A binder to this site on a bacterial LytTR family transcriptional regulator had to cover exposed hydrophobic side chains while accommodating the charges beside them. Valine, leucine, isoleucine and proline shared the surface with several arginines and a glutamate, groups that are costly to bury without polar partners.

Target sequence: MHSQYCTSGKIPGKVFIKDGERCWIVNPDEIFLLESERNYSRVYFQNNKPLVYKSLIAVEGRIDPSKFVRVNRRQIINLDFIKSTRMSPDSSMILILQNGATVEVSRRNVQRLKSVLSF

Starting nanobody (VHH): QVQLVESGGGLVQAGDSLRVSCAGSGFIFILYEMGWFRQAPGKEREFVASIIDDDNINYADSVRGRFTISRDNAESMMYLQMNSLKPEDTAVYYCAASSNPSDGELEEEDVNYWGQGTQVTVSS

Structure prediction before any mutation:
Amino acid sequence: MHSQYCTSGKIPGKVFIKDGERCWIVNPDEIFLLESERNYSRVYFQNNKPLVYKSLIAVEGRIDPSKFVRVNRRQIINLDFIKSTRMSPDSSMILILQNGATVEVSRRNVQRLKSVLSF
Amino acid sequence: QVQLVESGGGLVQAGDSLRVSCAGSGFIFILYEMGWFRQAPGKEREFVASIIDDDNINYADSVRGRFTISRDNAESMMYLQMNSLKPEDTAVYYCAASSNPSDGELEEEDVNYWGQGTQVTVSS
């Protein structure tokens, strides 16, 4: 594949993600995790995790806020991809995503997230 | 699409009360920290009040004891009850929403969404 031919464009309902020589045209609803990494955000979908040079708040503006939730300072998850939950010993909550990845919900966010998940 | 729509602003006399409201849509309301900021002519926008839940409410010192912030998560509404209004309370009042609830006052740089503002004018 020739990465030099990866071009950005506007396709309704899609986001264009470029990381080095690779690029993807992605349905935002298939993104399951957004994660802050220094000055970058890592975007997780399917078996991919490209790194984009945007802050988490900037990337947050490109997704549907009725389907995504900020669980801690560094991570935003897609509610449709939560597989299960468990409580940690320190009263924080662990979400297990469909792909097996785990994220920790900050203690202050646990009760409100539980109310959304219809515990 | 996220919308924050303020209402209830108006012209009142010093000492009066006024209630402003903010209707939120397009996001999961209960998960957001909500707040009020205000901007008087020629001044920088300043924090007024913020609310995560009944146990996590903050007020600017200039309004503490006179203003009460509240929210109704079932209706996706936030309110600011403003009592004992003073001419220095005259400003455009903005609804604000942040996906990342804070330990203290809501900071402007953490606000994801702003409303259009509603004018409150307090005459002497």
């Amino acid at each position: 594949m020739h990465s030099q031919y990866c071009t950005s464009g506007k396709i309704p309902g899609k986001v264009f993600i470029k990381d080095g020589e690779r690029c993807w045209i992605v349905n935002p609803d298939e993104i399951f995790l957004l994660e802050s990494e220094r000055n970058y955000s890592r975007v997780y979908f399917q078996n991919n995790k490209p790194l984009v040079y945007k802050s988490l708040i900037a990337v947050e503006g490109r997704i549907d806020p009725s389907k995504f939730v900020r669980v801690n300072r560094r991570q935003i998850i897609n509610l449709d991809f939560i597989k299960s939950t468990r409580m940690s010993p320190d009263s924080s909550m662990i979400l297990i995503l469909q792909n097996g990845a785990t994220v920790e919900v900050s203690r202050r966010n646990v009760q409100r997230l539980k109310s959304v998940l219809s515990f | 699409q996220v919308q924050l729509v303020e209402s209830g602003g108006g012209l009142v006399q010093a000492g009066d009360s006024l209630r402003v409201s903010c209707a939120g849509s397009g996001f999961i309301f209960i998960l957001y920290e909500m707040g009020w900021f205000r901007q008087a002519p020629g001044k920088e926008r300043e924090f007024v009040a913020s609310i995560i839940d009944d146990d996590n409410i903050n007020y600017a010192d200039s309004v503490r004891g006179r203003f009460t912030i509240s929210r109704d998560n079932a209706e996706s509404m936030m309110y600011l009850q403003m009592n004992s209004l003073k001419p220095e309370d005259t400003a455009v009042y903005y609804c604000a929403a942040s996906s990342n609830p804070s330990d203290g006052e809501l900071e402007e740089e953490d606000v994801n969404y702003w409303g259009q503002g509603t004018q409150v004018t307090v005459s002497s």

Structures, like each gain, loss or retention of binding, were computed rather than measured. Numbering runs sequentially along each chain, not by an antibody scheme. Each round modified the best design so far, called the parent sequence, and residues belong to the binder unless assigned to the target.

Initially, CDR1 lay against target P65, S66, V69, R112 and V116, and D53 of CDR2 paired with target R112. CDR3 engaged target I57, E60, R70 and R108.

## Round 1

The substitutions I30→W, I52→K and N100→E sharply decreased predicted affinity. Both isoleucines had rested against target R112, and N100 against target R70. The variant could not be placed reliably, so crowding or charge repulsion near target R112 remained conjecture.

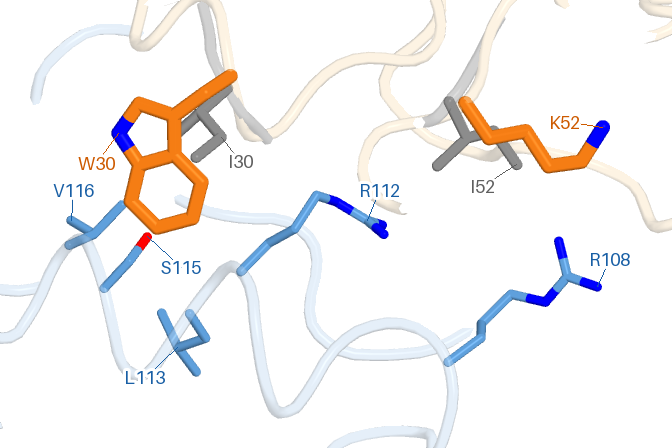
I30→W and I52→K overlaid on the parent pose near target R108, R112 and V116, with old side chains gray, new ones orange and target residues blue. These views use one predicted model apiece and draw its polar contacts as dashes; the text follows the consensus of the predictions, so the two can differ.

## Round 2

With F27→I, I30→V, S102→D and N112→D, predicted affinity decreased greatly, and no dependable pose emerged. N112 had hydrogen-bonded to target E60, which aspartate might repel, but this substitution was not tested alone.

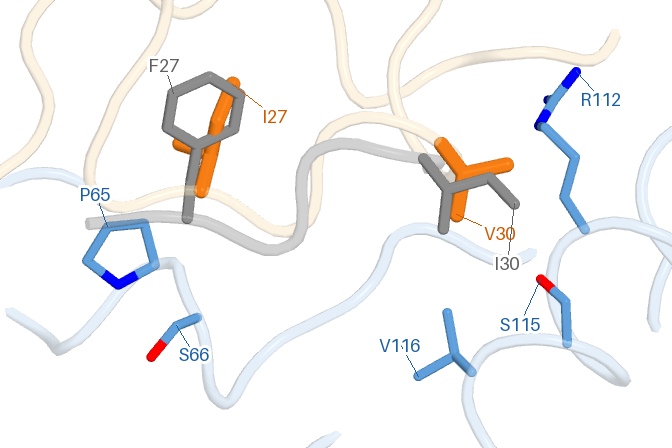
I30→V and F27→I near target P65, S66, R112 and V116.

## Round 3

Combining N100→V, P101→E and S102→R in CDR3 left predicted affinity about level, and the parent sequence stayed. E101 added hydrogen bonds to target S106 and N109, while R102 and S99 gained backbone hydrogen bonds to target R108 and R70, respectively. Position 100 loosened against target R70.

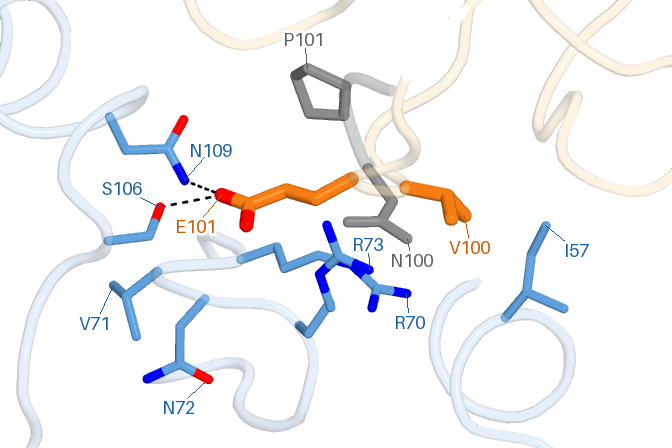
P101→E and N100→V near target R70, S106 and N109, with the old binder overlaid on the new pose.

## Round 4

S102→R, D110→L, N112→Y and Y113→K together decreased predicted affinity. R102 approached the like charge of target R73, and Y112 bonded to the backbone of target E60. Positions 110 and 113 lost their marginal contacts. Repulsion may have contributed.

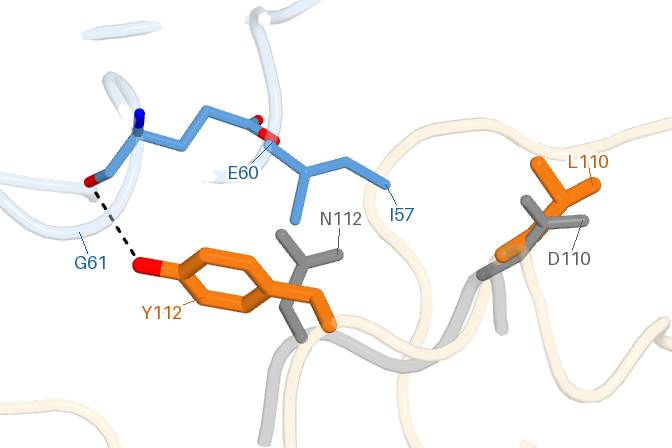
N112→Y and D110→L near target I57, E60 and G61.

## Round 5

F27→W, L31→F, I52→Y and N112→R produced a large decrease in predicted affinity. Each enlarged a contacting side chain, including L31 against target V69, R112 and V116. Overcrowding was plausible, although the modelled complex was too uncertain to show it.

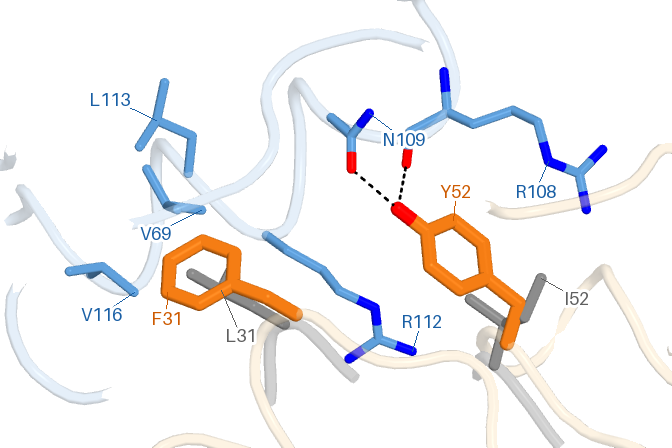
L31→F and I52→Y near target V69, R108, R112 and V116.

## Round 6

P101→V alone increased predicted affinity and entered the parent sequence. Valine, like proline, only grazed target R108, N109 and R112, so the contacts did not explain this gain in CDR3.

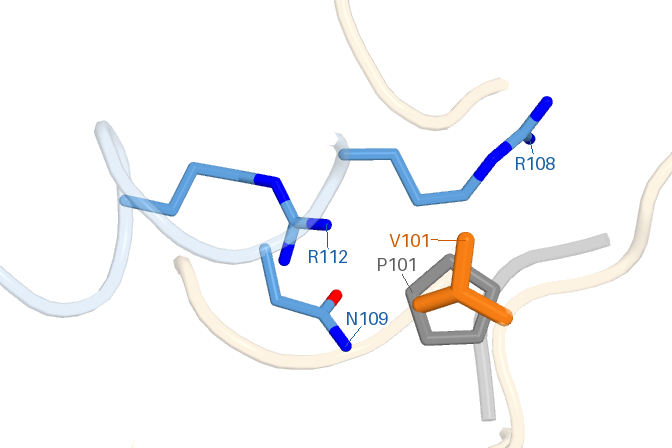
P101→V beside target R108, N109 and R112.

## Round 7

After I52→L, D103→I and N112→L, predicted affinity decreased. The nonpolar replacements removed the salt bridge from D103 to target R108 and the hydrogen bond from N112 to target E60, and CDR1 lost backbone hydrogen bonds to target R112. Closer packing by L52 and a D53 salt bridge to target R112 apparently did not compensate.

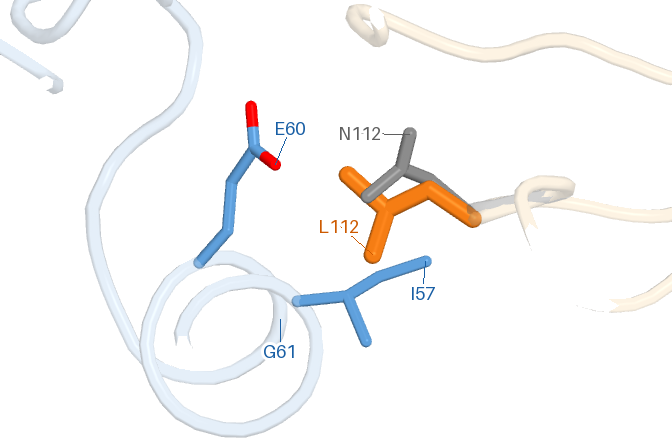
N112→L beside target I57, E60 and G61.

## Round 8

Y32→F, D103→N, N112→G and Y113→R decreased predicted affinity steeply. At position 103, a hydrogen bond replaced the salt bridge to target R108. Glycine gave up the bond to target E60, and R113 only brushed target P65, where tyrosine had packed. Any of these losses could have mattered.

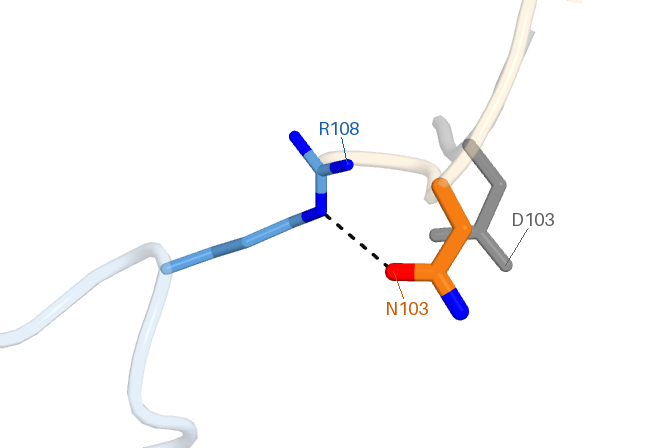
D103→N beside target R108.

## Round 9

With L31→M, V101→E and E107→R, predicted affinity increased, and all three were carried forward. The longer, flexible methionine kept leucine's contacts and also reached target N109 and L113. E101 hydrogen-bonded to target S106 and N109, whereas position 107 made no lasting contact before or after. This round did not separate their contributions.

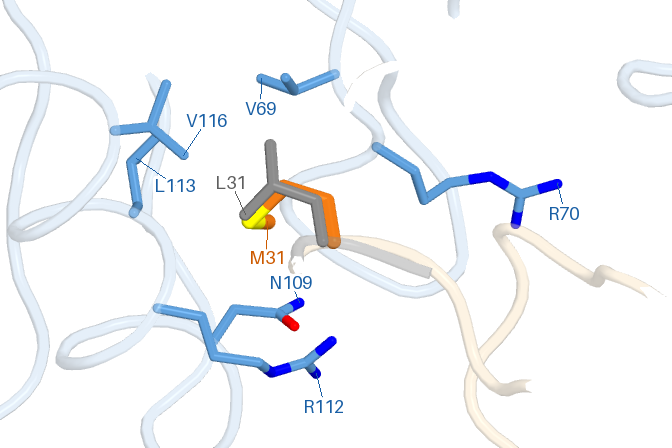
L31→M among target V69, N109, R112, L113 and V116.

## Round 10

V111→I made little difference to predicted affinity and was not retained. Either side chain only skimmed target I57, and N100 lost its packing against target R70 at no evident cost.

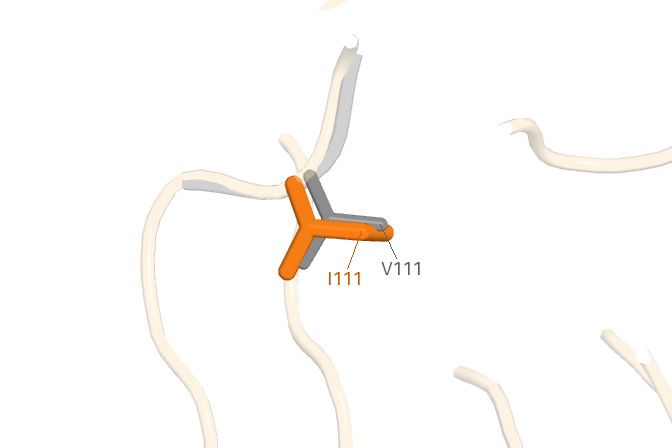
V111→I, with no target residue near enough to draw.

## Round 11

S99→L caused a large decrease in predicted affinity. Leucine gained packing against target V69, R70 and I76 and a backbone hydrogen bond to target R70, but forfeited serine's bond to target E60. N100 also lost its packing. This CDR3 position appeared to need a small polar side chain more than extra hydrophobic contact.

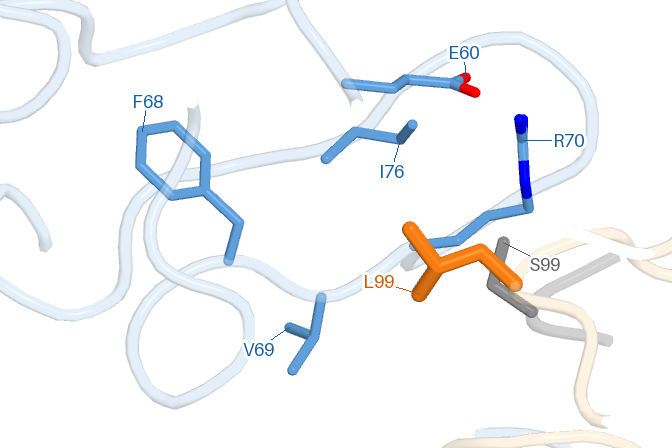
S99→L among target E60, V69, R70 and I76.

## Round 12

I28→V, S102→G and Y113→F left predicted affinity essentially unchanged, so the parent sequence stood. V28 gained a backbone hydrogen bond to target P65, against which F113 also packed, while position 102 lost its backbone bond to target R108. These effects may have cancelled.

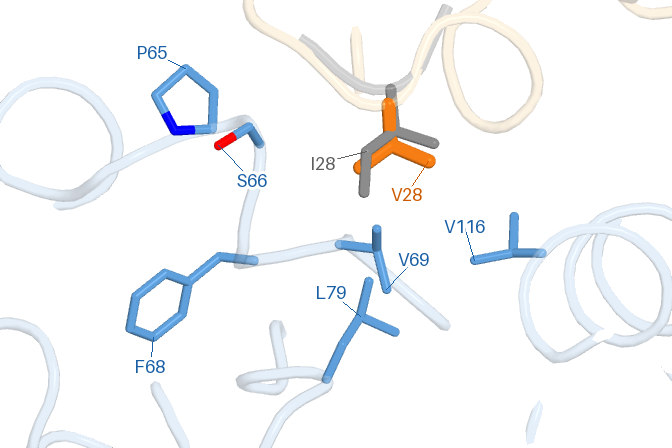
I28→V near target P65, S66, V69 and V116.

## Round 13

The reversion M31→L greatly decreased predicted affinity. Leucine still contacted target V69, R112, L113 and V116 but no longer packed against target N109. This isolated methionine as important, probably because its unbranched chain fitted better between the target's strand and helix.

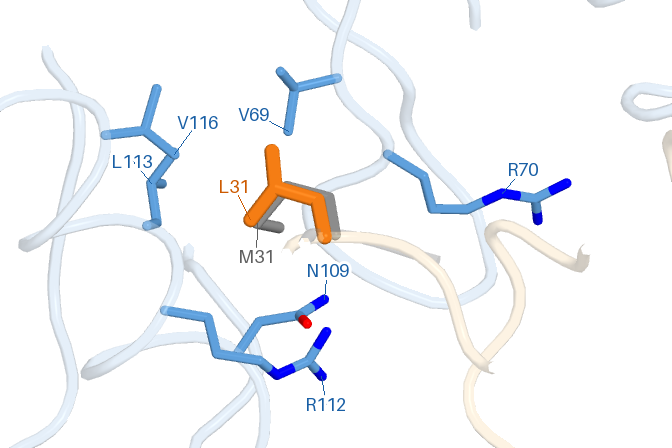
M31→L among target V69, N109, R112, L113 and V116.

## Round 14

Following F27→M, I52→Q, N100→E and D110→W, predicted affinity decreased sharply. Q52 gained hydrogen bonds to target R108 and R112, and E100 a salt bridge to target R70. However, I30 lost its backbone bond to target R112 and M31 its packing against target L113, suggesting that the new polar contacts could not offset a disturbed CDR1.

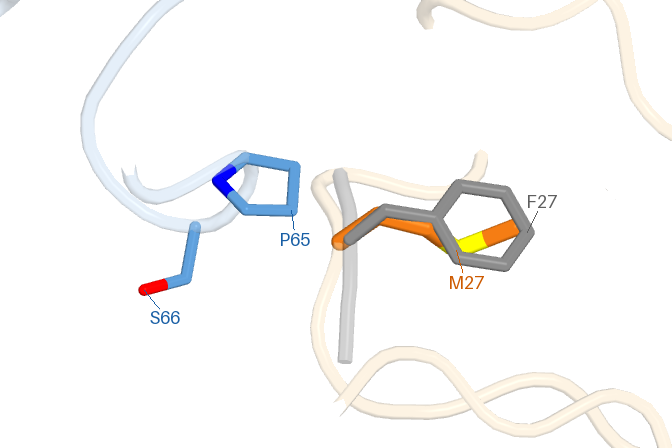
F27→M beside target P65 and S66.

## Round 15

G26→D, I52→T and S99→Q also brought a large decrease in predicted affinity, with no trustworthy pose. G26 and I52 had been peripheral, whereas S99 had bonded to target E60. The result was consistent with a size limit at position 99 but did not establish one.

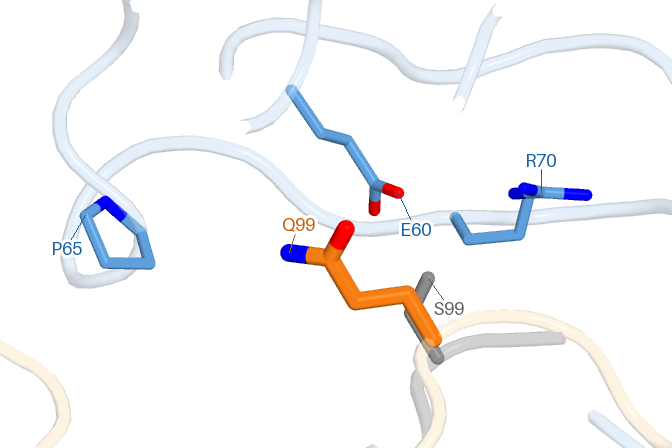
S99→Q overlaid on the parent pose near target E60, P65 and R70.

## Round 16

I30→D, M31→I, N100→D and E101→N decreased predicted affinity severely. I30 and M31 had supplied nonpolar packing around target R112, which a charged and a branched residue might have disrupted. The variant's placement was too uncertain to confirm this.

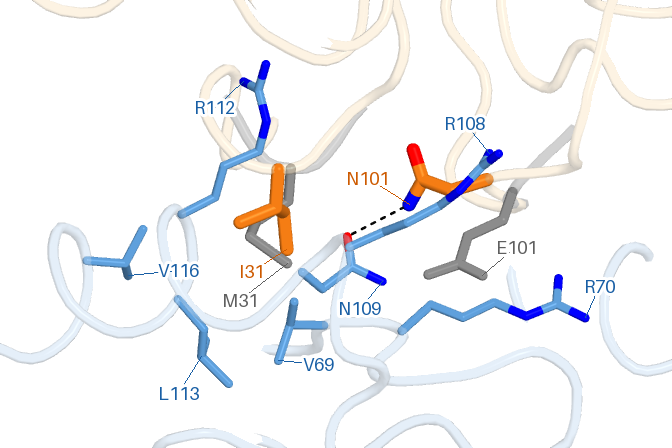
M31→I and E101→N near target V69, R108, N109 and R112.

## Round 17

With E101→P, predicted affinity held roughly steady, and glutamate stayed in the parent sequence. Proline lacked the hydrogen bonds to target S106 and N109, which therefore seemed to contribute little net benefit.

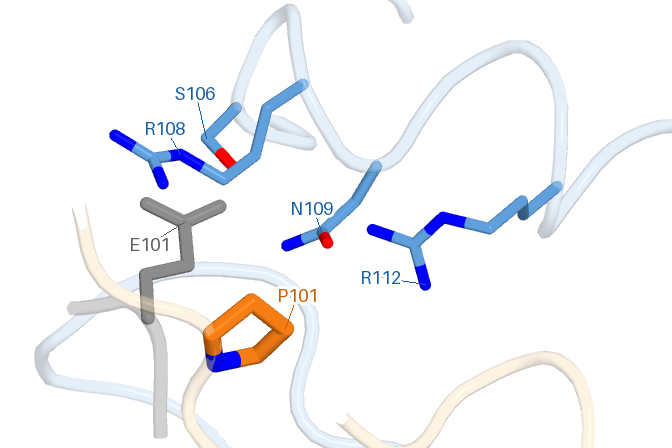
E101→P near target S106, R108, N109 and R112.

## Round 18

E33→D, N100→V, S102→R and V111→I increased predicted affinity and were adopted. E33 had made no stable contact, but the shorter D33 formed salt bridges with target R108 and R112. I52 and S99 gained backbone hydrogen bonds to target R112 and R70, respectively. In exchange, D103 lost its salt bridge, M31 lost packing against target L113, positions 100 and 102 loosened, and framework R71 approached the like charge of target R112. The other three substitutions had appeared in neutral rounds, making D33 the likeliest contributor, although it was never tested alone.

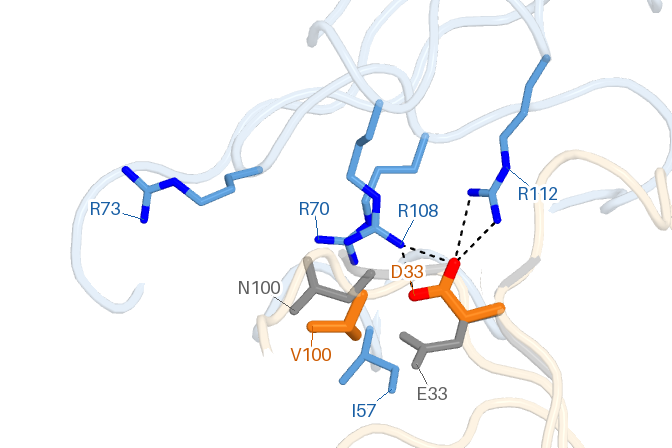
N100→V and E33→D near target I57, R70, R108 and R112.

## Design and site preferences

The round 18 variant was the best overall, with predicted affinity far above that of the start and a confidently modelled interface. It carried L31→M, E33→D, N100→V, P101→E, S102→R, E107→R and V111→I.

Final sequence: QVQLVESGGGLVQAGDSLRVSCAGSGFIFIMYDMGWFRQAPGKEREFVASIIDDDNINYADSVRGRFTISRDNAESMMYLQMNSLKPEDTAVYYCAASSVERDGELREEDINYWGQGTQVTVSS

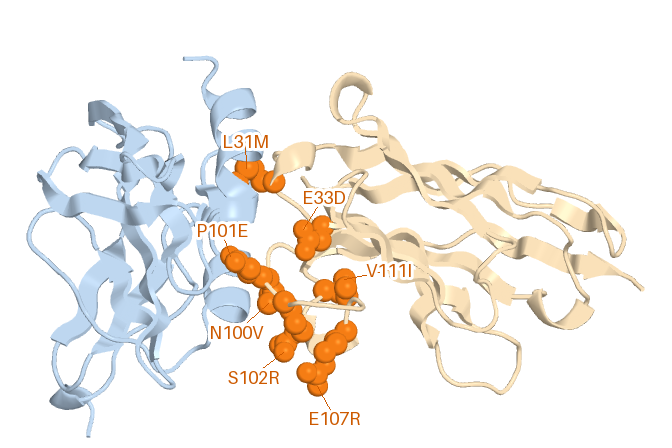
The final complex, with the target pale blue, the binder pale orange and side chains differing from the start as orange spheres.

The predictions favored a hydrophobic CDR1, with F27, I28 and I30 covering target P65, V116 and R112, and especially a flexible methionine at position 31. They also favored compact polar partners for the target's charges: S99 and N112 for target E60, and probably D33 for target R108 and R112. Single substitutions supported M31 and S99 directly, while the other preferences rested on contacts and combined changes. Positions 101 and 111 were more tolerant.

The predictions argued against leucine in place of M31, larger side chains at position 99 and, less certainly, replacing N112 or enlarging several interface residues at once. Added contacts were not favored when they came at the expense of CDR1 packing or the hydrogen bonds to target E60.